A nanobody against glutathione S-transferase from a Rhodospirillaceae bacterium

Target sequence: MTYRLYLSTNTYALTVQALMEDMGLDHELVWVDIFQDTPDEDLLKVSPHSRVPALNADGTVLFETGAIALWLAEQHGDGDYLIPPGDPRRGIFLQWFHYLATTLQPDVMMQFHPESYAADDATQARLREAAFGRLDKVFRTLDDALADGPWFFGDTITVLDFLLGMQATWPEIYPETIHAYPNLTRHQQALLERPSVQRVFGIHRETMRGNGEELVLAMEPAGW

Starting nanobody, numbered sequentially rather than by an antibody scheme: QVQLVESGGGLVQAGGSLRLSCAASGSISNITVMGWYRQAPGKERELVAAIRTYNGRPYYADSVKGRFTISRDNAKNTVYLQMNSLKPEDTAVYYCAAYDRRRRRSYWGQGTQVTVSS

Co-folded model of the target and the binder:
Amino acid sequence: MTYRLYLSTNTYALTVQALMEDMGLDHELVWVDIFQDTPDEDLLKVSPHSRVPALNADGTVLFETGAIALWLAEQHGDGDYLIPPGDPRRGIFLQWFHYLATTLQPDVMMQFHPESYAADDATQARLREAAFGRLDKVFRTLDDALADGPWFFGDTITVLDFLLGMQATWPEIYPETIHAYPNLTRHQQALLERPSVQRVFGIHRETMRGNGEELVLAMEPAGW
Amino acid sequence: QVQLVESGGGLVQAGGSLRLSCAASGSISNITVMGWYRQAPGKERELVAAIRTYNGRPYYADSVKGRFTISRDNAKNTVYLQMNSLKPEDTAVYYCAAYDRRRRRSYWGQGTQVTVSS
Repeated sequence: MTYRLYLSTNTYALTVQALMEDMGLDHELVWVDIFQDTPDEDLLKVSPHSRVPALNADGTVLFETGAIALWLAEQHGDGDYLIPPGDPRRGIFLQWFHYLATTLQPDVMMQFHPESYAADDATQARLREAAFGRLDKVFRTLDDALADGPWFFGDTITVLDFLLGMQATWPEIYPETIHAYPNLTRHQQALLERPSVQRVFGIHRETMRGNGEELVLAMEPAGW
Repeated sequence: QVQLVESGGGLVQAGGSLRLSCAASGSISNITVMGWYRQAPGKERELVAAIRTYNGRPYYADSVKGRFTISRDNAKNTVYLQMNSLKPEDTAVYYCAAYDRRRRRSYWGQGTQVTVSS
């Protein structure tokens, strides 16, 4: 199986990259710049909203980070990265899978990209403030879910932990800091101890330095 | 396009104080971090202090912690660097920088000279 991962620097695509590295899957990186004004035409063929990640798996084209991550876990990893159908824990697995995709991610998007929702600066500022309020409740809910951590399922890492790992890494989404959420902080520290995650984040940190993004790197309290 | 205009540099005796200002204008709605770099002759540029525009949380390089304070006036889109207990090794050109998260790029001011005499 030949995998080609479409990605941009320091985006949600790192989730899929880190998962593939952790699973030991050979893959090719297709770097695209989604921050340009003009959409990448090759990316549009595999990603209708010009977003990353997108995955080409021997001609099967997938987008949506959660779908890609779950599909890879079903194809590989000997069931080690998911809770399979028939397991009594499957419902809770699906609950958190969808929570990350349909509750957390939209509030993250509003905090990062209020310009997608409103044109004027005053409205954008109010949207960011509202997103902080919503995200505080979401992160407290996730922090409670991680009480018996470090992972969602205790000592068993799943795709949920990779998904959350990237969603929780950006300091802009916290009203104060991640340290207000101790179990979430423990989760992120545990993920950072994995050599696969260290390799992936090292690549992106180096690319960010080459792009002149040092100011952001200095503000990253988790040391990514 | 983002324009950054620094002011407040000058000559000061060791132990003295200066306050730098940086006013941001133009397409600034996506500026999420502003900060100050400095570059002494023959040395690489280094980050001194930064502040997140949306929550005011600061960062300081170890060499300036406890002596420098960064702050922001949201209404004026202006950041300040209060530099106290200045040392001759603080002598440098100080550059304001602003990071645009949407465009993933930094903008730079023209620089302002700070000279600390012994």

All structures and outcomes described here were computed, and no affinity was measured.

1. The first variant combined R52D and R57S in CDR2 with Y99L in CDR3. R52 had hydrogen-bonded to the backbone of target M219, R57 had formed a salt bridge with target E176, and Y99 had hydrogen-bonded to target E213 while resting on L215 and V216. Introduced into the starting design, the mutations produced a large loss in predicted binding. No reliable pose emerged. Trading two positive charges for a negative one probably suited this acidic surface poorly, although the change at Y99 may have mattered as much.

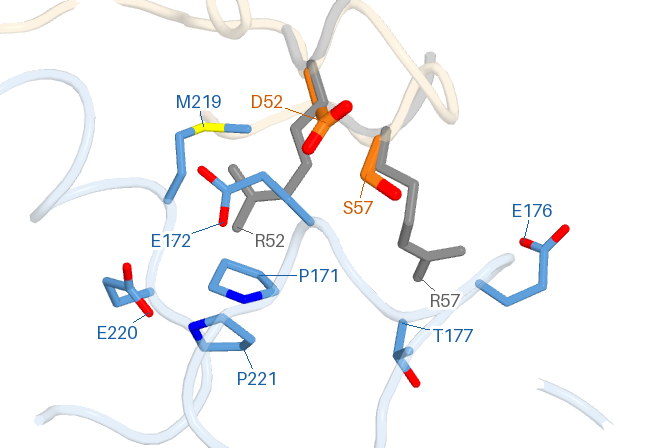
R52D and R57S, overlaid on the earlier pose near target E172, E176 and M219, with old side chains gray, new ones orange and target residues blue. Only one of the repeated predictions is pictured each time, with dashes for its possible hydrogen bonds; the text follows the consensus of the predictions, so the two can differ.

2. Y99F, R104K and S106G all fell in CDR3. Y99 had bonded to target E213, R104 to the backbone of target T9 and N10, and S106 to that of target G212. The predicted outcome for engagement of the target was a loss. The complex could not be modelled with confidence. Two hydroxyls and a guanidinium group had gone together, suggesting that the loop relied on some of these hydrogen-bond donors.

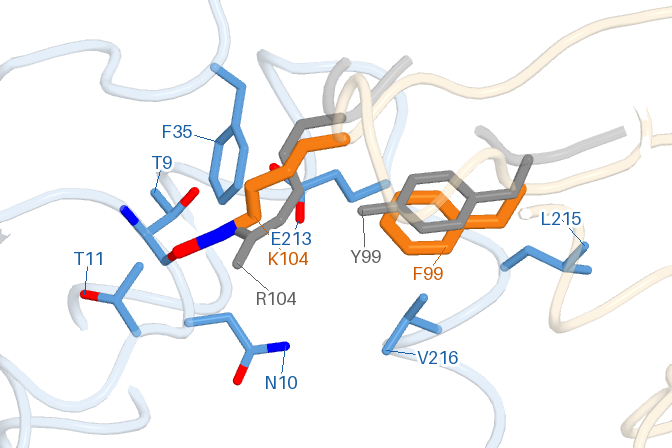
R104K and Y99F beside target T9, N10, F35 and E213.

3. S29T in CDR1 was paired with Y54R. S29 had grazed target D121 and R128, while Y54 had lain against target F132 and E172, bonding to the latter's backbone. The computed verdict was a roughly equivalent binder. T29 hydrogen-bonded to target D121, and R54 paired with target E129, bonded to the backbone of P175 and still touched F132. Binder R57 lost its salt bridge, so gains and losses may have cancelled. The variant was not kept.

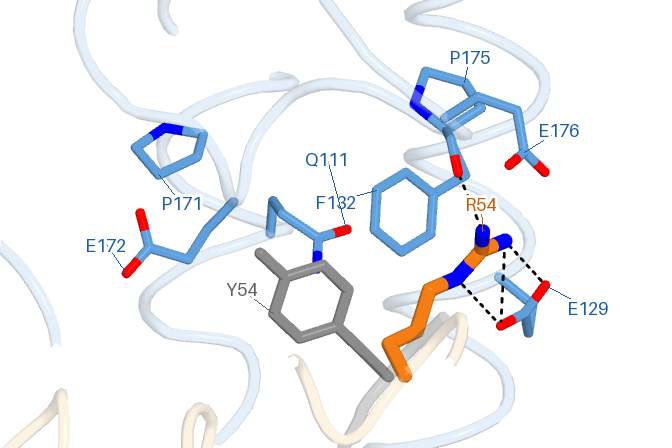
Y54R among target E129, F132, E172 and P175.

4. R52W and S106Q replaced residues that had bonded to the target backbone at M219 and G212, respectively. In the starting design, they produced a large drop in predicted binding. No dependable pose was found. The broad indole or the longer glutamine may have been hard to accommodate so near the target's main chain.

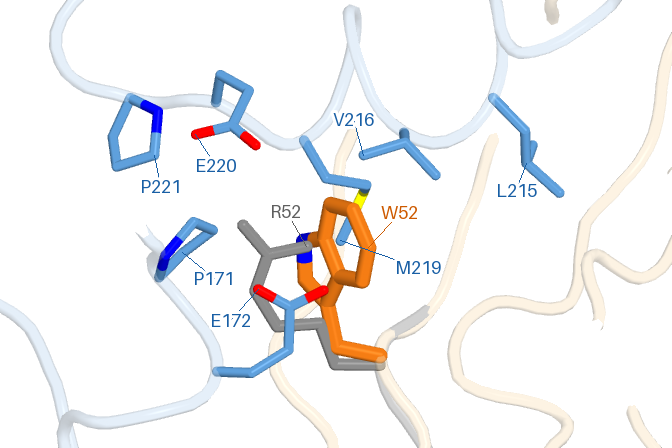
R52W overlaid on the earlier pose near target P171, E172 and M219.

5. S29N and Y59F altered a serine at the edge of target D121 and R128 and a CDR2 tyrosine resting on target A218. The predicted outcome was essentially no change. N29 hydrogen-bonded to target D121, F59 had no steady partner, and binder Y54 lost its bond to the backbone of target E172. As in variant 3, a bond to D121 came with no net benefit, perhaps being offset elsewhere. The starting sequence remained the working design.

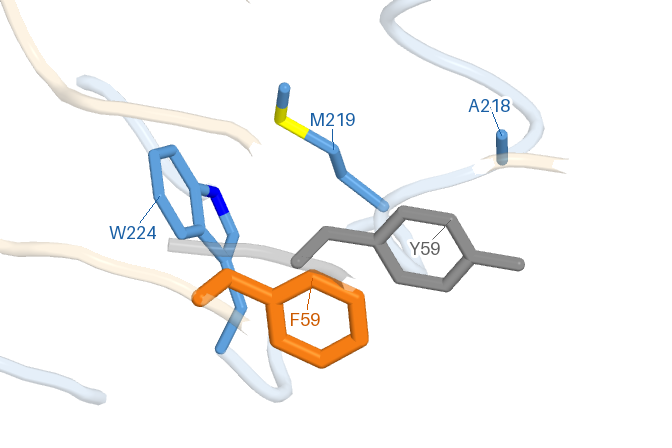
Y59F near target A218, M219 and W224.

6. R52L and S106T revisited the residues bonded to the backbone of target M219 and G212. The computed verdict was a greatly improved binder, which became the working design. L52 packed against target P171 and M219, and T106 preserved the bond to G212. CDR1 also engaged, with S29 bonding to target Q124 and R128, and T32 to target E172. Binder Y37 lost its bond to target L215, and R57 its salt bridge. Leucine plausibly suited the nonpolar proline and methionine and let CDR1 settle, but its contribution could not be separated from the threonine's.

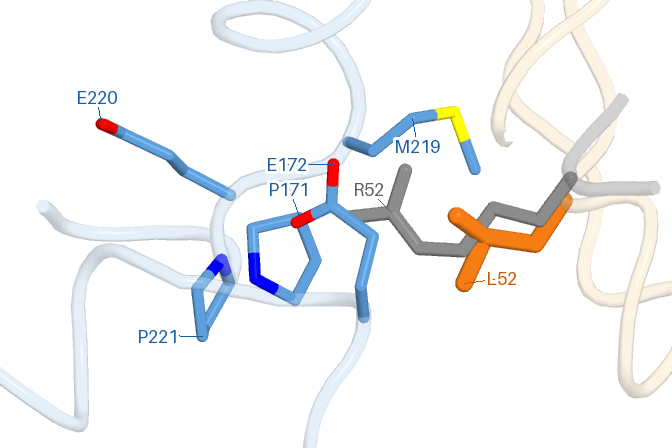
R52L beside target P171, E172 and M219.

7. The next variant carried A50I, L52I and R104K. A50 had sat lightly by target L215 and M219, L52 on target P171 and M219, and R104 against target T9, F35 and E213. Introduced into the working design, the mutations produced a large loss in predicted binding. I50 reached target A218, I52 added E172, and K104 kept the arginine's partners, but the bonds from binder S29 and T32 disappeared. Two β-branched side chains in CDR2 may have nudged the nanobody enough to loosen CDR1.

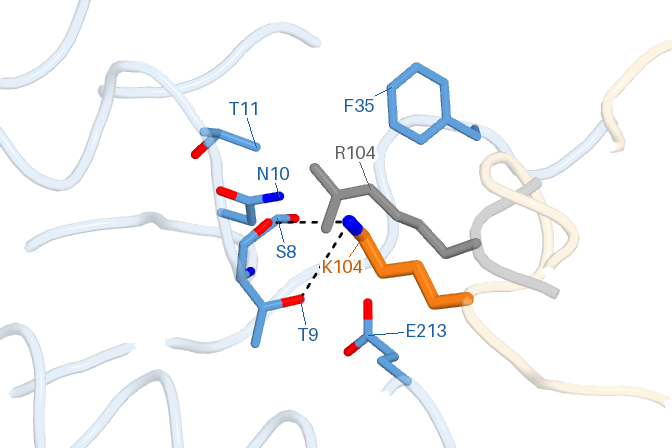
R104K near target T9, N10, F35 and E213.

8. N30Q lengthened a CDR1 residue that had hydrogen-bonded to target R128, and L52F enlarged the one on target P171 and M219. The predicted outcome for engagement was a loss. Q30 only brushed target E115 and Q124, while F52 kept the leucine's partners and added E172. Binder Y37 and R57 gained bonds to the target backbone, but S29 lost its bonds and V33 left target V216. Weakened CDR1 anchoring again seemed the likely cost.

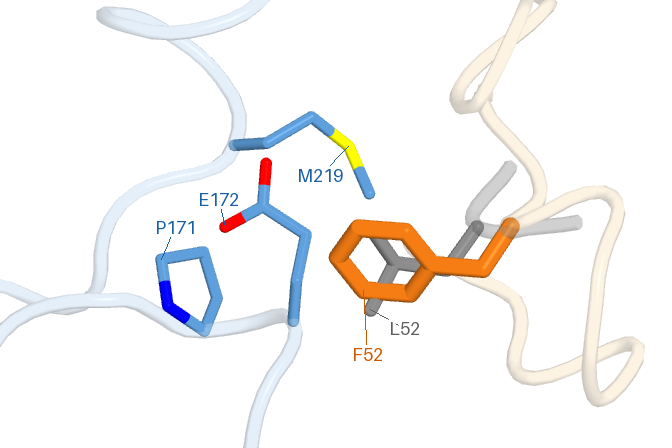
L52F against target P171, E172 and M219.

9. Y54L, N55G and P58T remodelled CDR2. Y54 had bonded to target R128 and packed against F132 and E172, N55 had bonded to the backbone of target P175, and P58 had skimmed target M219. The computed verdict was an improved binder, and all three were carried into the working design. L54 nestled against target R128, E129 and F132, while G55 and T58 made little contact. Binder N30 now bonded to target E115, and L52 moved from target P171 to E172. Leucine probably complemented the phenyl ring and the aliphatic stems of its charged neighbours, though a more flexible loop could also have helped.

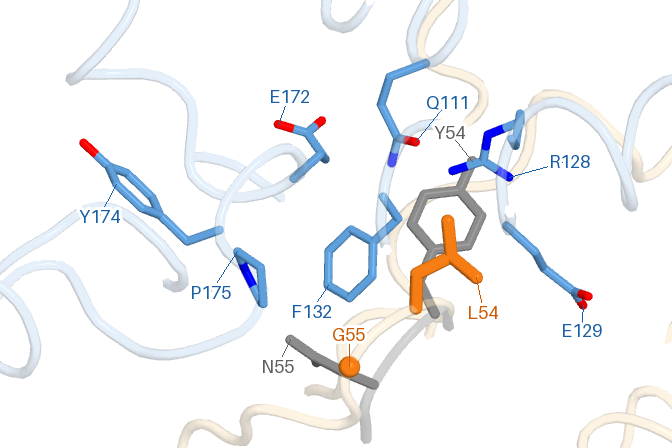
Y54L and N55G near target R128, E129, F132 and P175.

10. T32S, L54I and R101Y touched all three CDRs. T32 had hydrogen-bonded to target E172, L54 had packed against target R128, E129 and F132, and R101 had lain on target F112 while forming a salt bridge with E172. Together they produced a large fall in predicted binding. The pose shifted: S32 had no steady contact, Y101 only grazed target F35, and I54 moved to target D121, Q124 and A125. Losing both polar links to E172 may have let the nanobody slide.

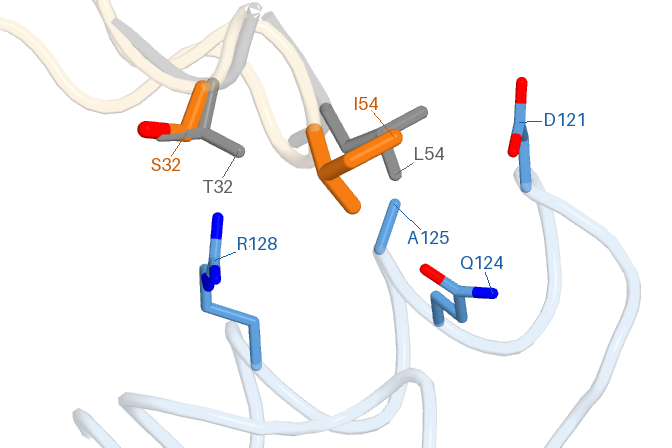
L54I and T32S near target D121, Q124, A125 and R128, with the old binder overlaid on the new pose.

11. G35K, I51P and Y99D came next. G35 and I51 had only light contact with target L215 and M219, respectively, whereas Y99 had engaged target E213, L215 and V216. The predicted outcome was a large loss. No credible pose remained. Aspartate would put a negative charge beside target E213, and the lysine and proline could have crowded the interface or disturbed the nanobody's strands.

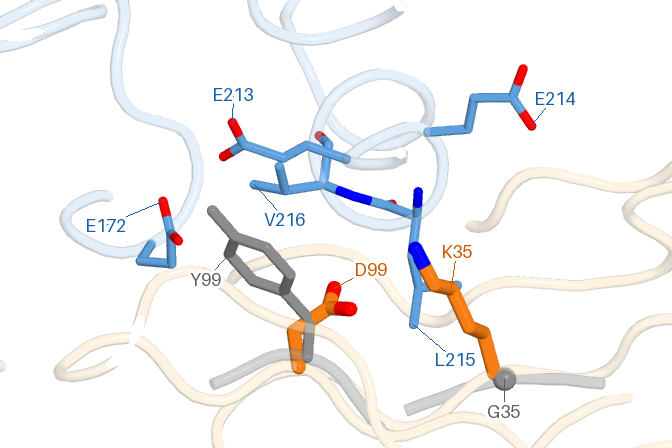
Y99D and G35K overlaid on the earlier pose near target E213, L215 and V216.

12. I31S, I51V and A98P changed residues only marginally in touch with target R128, M219 and L215, respectively. The computed verdict was a severely impaired binder. The pose was uncertain, and such faint contacts did not explain the result. These residues may instead have supported the loops, with proline at the base of CDR3 a possible source of strain.

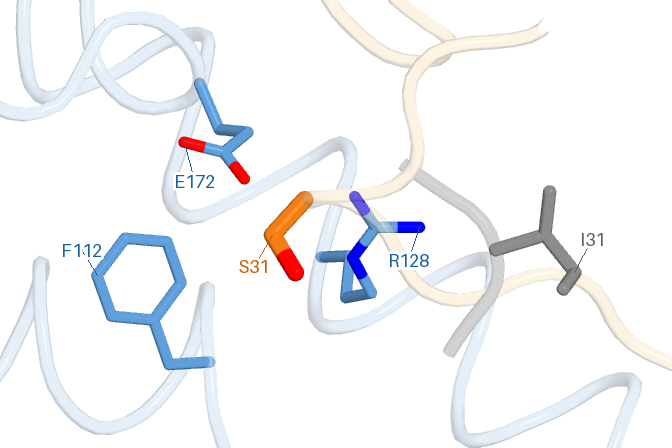
I31S overlaid on the earlier pose near target F112, R128 and E172.

13. T32S and R101Y were combined with R103K. T32 and R101 had both held target E172, and R103 had brushed target F35. Introduced into the working design, the mutations produced a large loss in predicted binding. The nanobody shifted, CDR3 bonded to the backbone of target E214, and binder S29 lost its anchorage. S32 and Y101 made only glancing contacts, and K103 no steady ones. Because L54 was intact this time, the resemblance to variant 10 implicated the shared pair, without distinguishing between them.

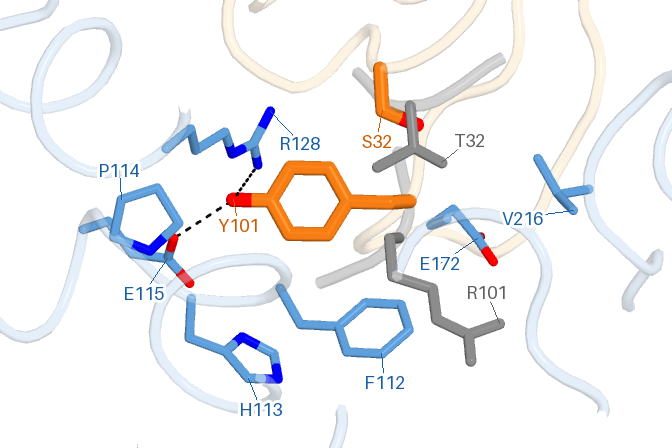
R101Y and T32S near target F112, E115, R128 and E172.

14. N30D, T32L and Y59F replaced residues that had bonded to target E115, bonded to E172 and rested on A218, respectively. The predicted outcome for engagement was a large loss. D30 placed a like charge near target E115, L32 touched E172 without a hydrogen bond, and F59 stayed on A218. Binder R104 gained contact with target T9, while S29 left Q124. Repulsion and the missing threonine hydroxyl were the likelier causes, since Y59F had been tolerated in variant 5.

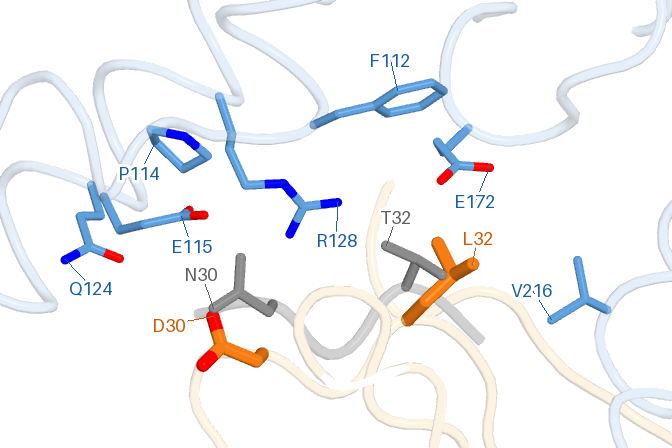
N30D and T32L near target E115, R128 and E172.

15. S29K, L54S and Y59W altered residues that had bonded to target Q124 and R128, packed against the patch around F132, and rested on A218, respectively. The computed verdict was a strongly impaired binder. No convincing pose was obtained. Lysine may have been unwelcome beside target R128, serine too small to cover F132, or tryptophan too bulky.

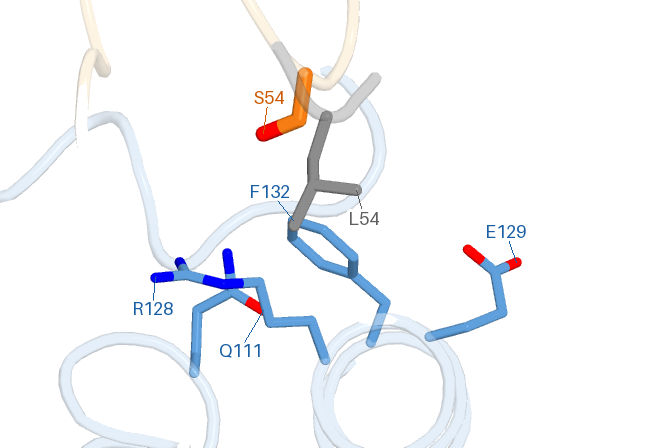
L54S near target R128, E129 and F132.

16. G35P was paired with R57M. G35 had lain just within reach of target L215, and R57 had stretched along target E176, T177 and M219, bonding to the backbone of M219. The pair produced a large loss in predicted binding. The complex could not be placed reliably. Methionine could not donate arginine's hydrogen bond, and proline may have distorted the strand following CDR1.

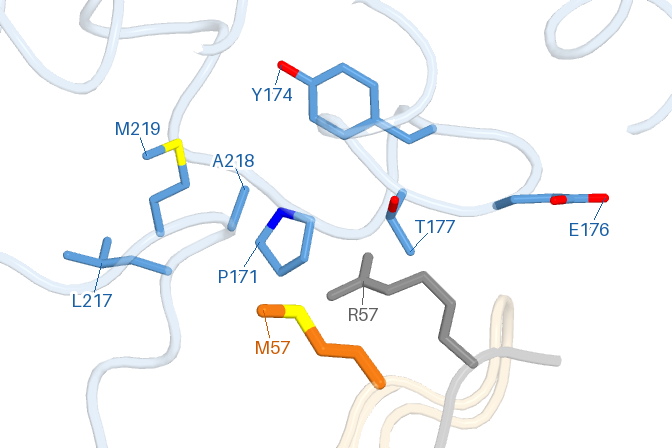
R57M near target E176, T177 and M219.

The best design overall was variant 9, carrying R52L, Y54L, N55G, P58T and S106T. It had a confidently modelled interface and was predicted to bind far better than the starting nanobody.

Final sequence: QVQLVESGGGLVQAGGSLRLSCAASGSISNITVMGWYRQAPGKERELVAAILTLGGRTYYADSVKGRFTISRDNAKNTVYLQMNSLKPEDTAVYYCAAYDRRRRRTYWGQGTQVTVSS

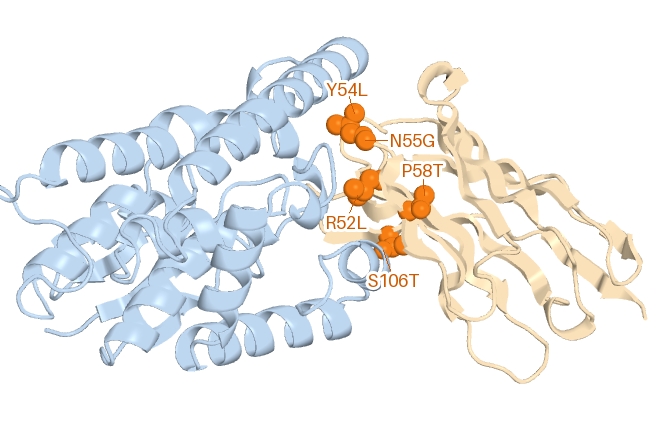
The whole final complex, with the target pale blue, the nanobody pale orange and side chains that differ from the start as orange spheres.

The predictions favored a binder that combined moderate nonpolar packing with donors for the target's glutamates and exposed backbone. Leucines at binder 52 and 54 covered target M219 and F132, while binder V33 and Y99 lay on target L215 and V216, and Y59 on A218. In CDR1, the small polar S29, N30 and T32 served target Q124 and R128, E115, and E172, respectively. In CDR3, R101, R102 and R104 paired with target E172, E115 and E213, and the tyrosine hydroxyl at 99 also reached E213. Binder R57, R104 and T106 bonded to the target backbone at M219, T9 and N10, and G212.

The predictions disfavored variants that brought acids to binder 30, 52 or 99, aromatic rings to 52, isoleucine to 52 or 54, or proline to 35, 51 or 98, and those that gave up T32, R57, Y99, R101 or R104. Because mutations always came in groups, these preferences remained inferences. New local contacts repeatedly failed to compensate when the CDR1 hydrogen bonds were lost.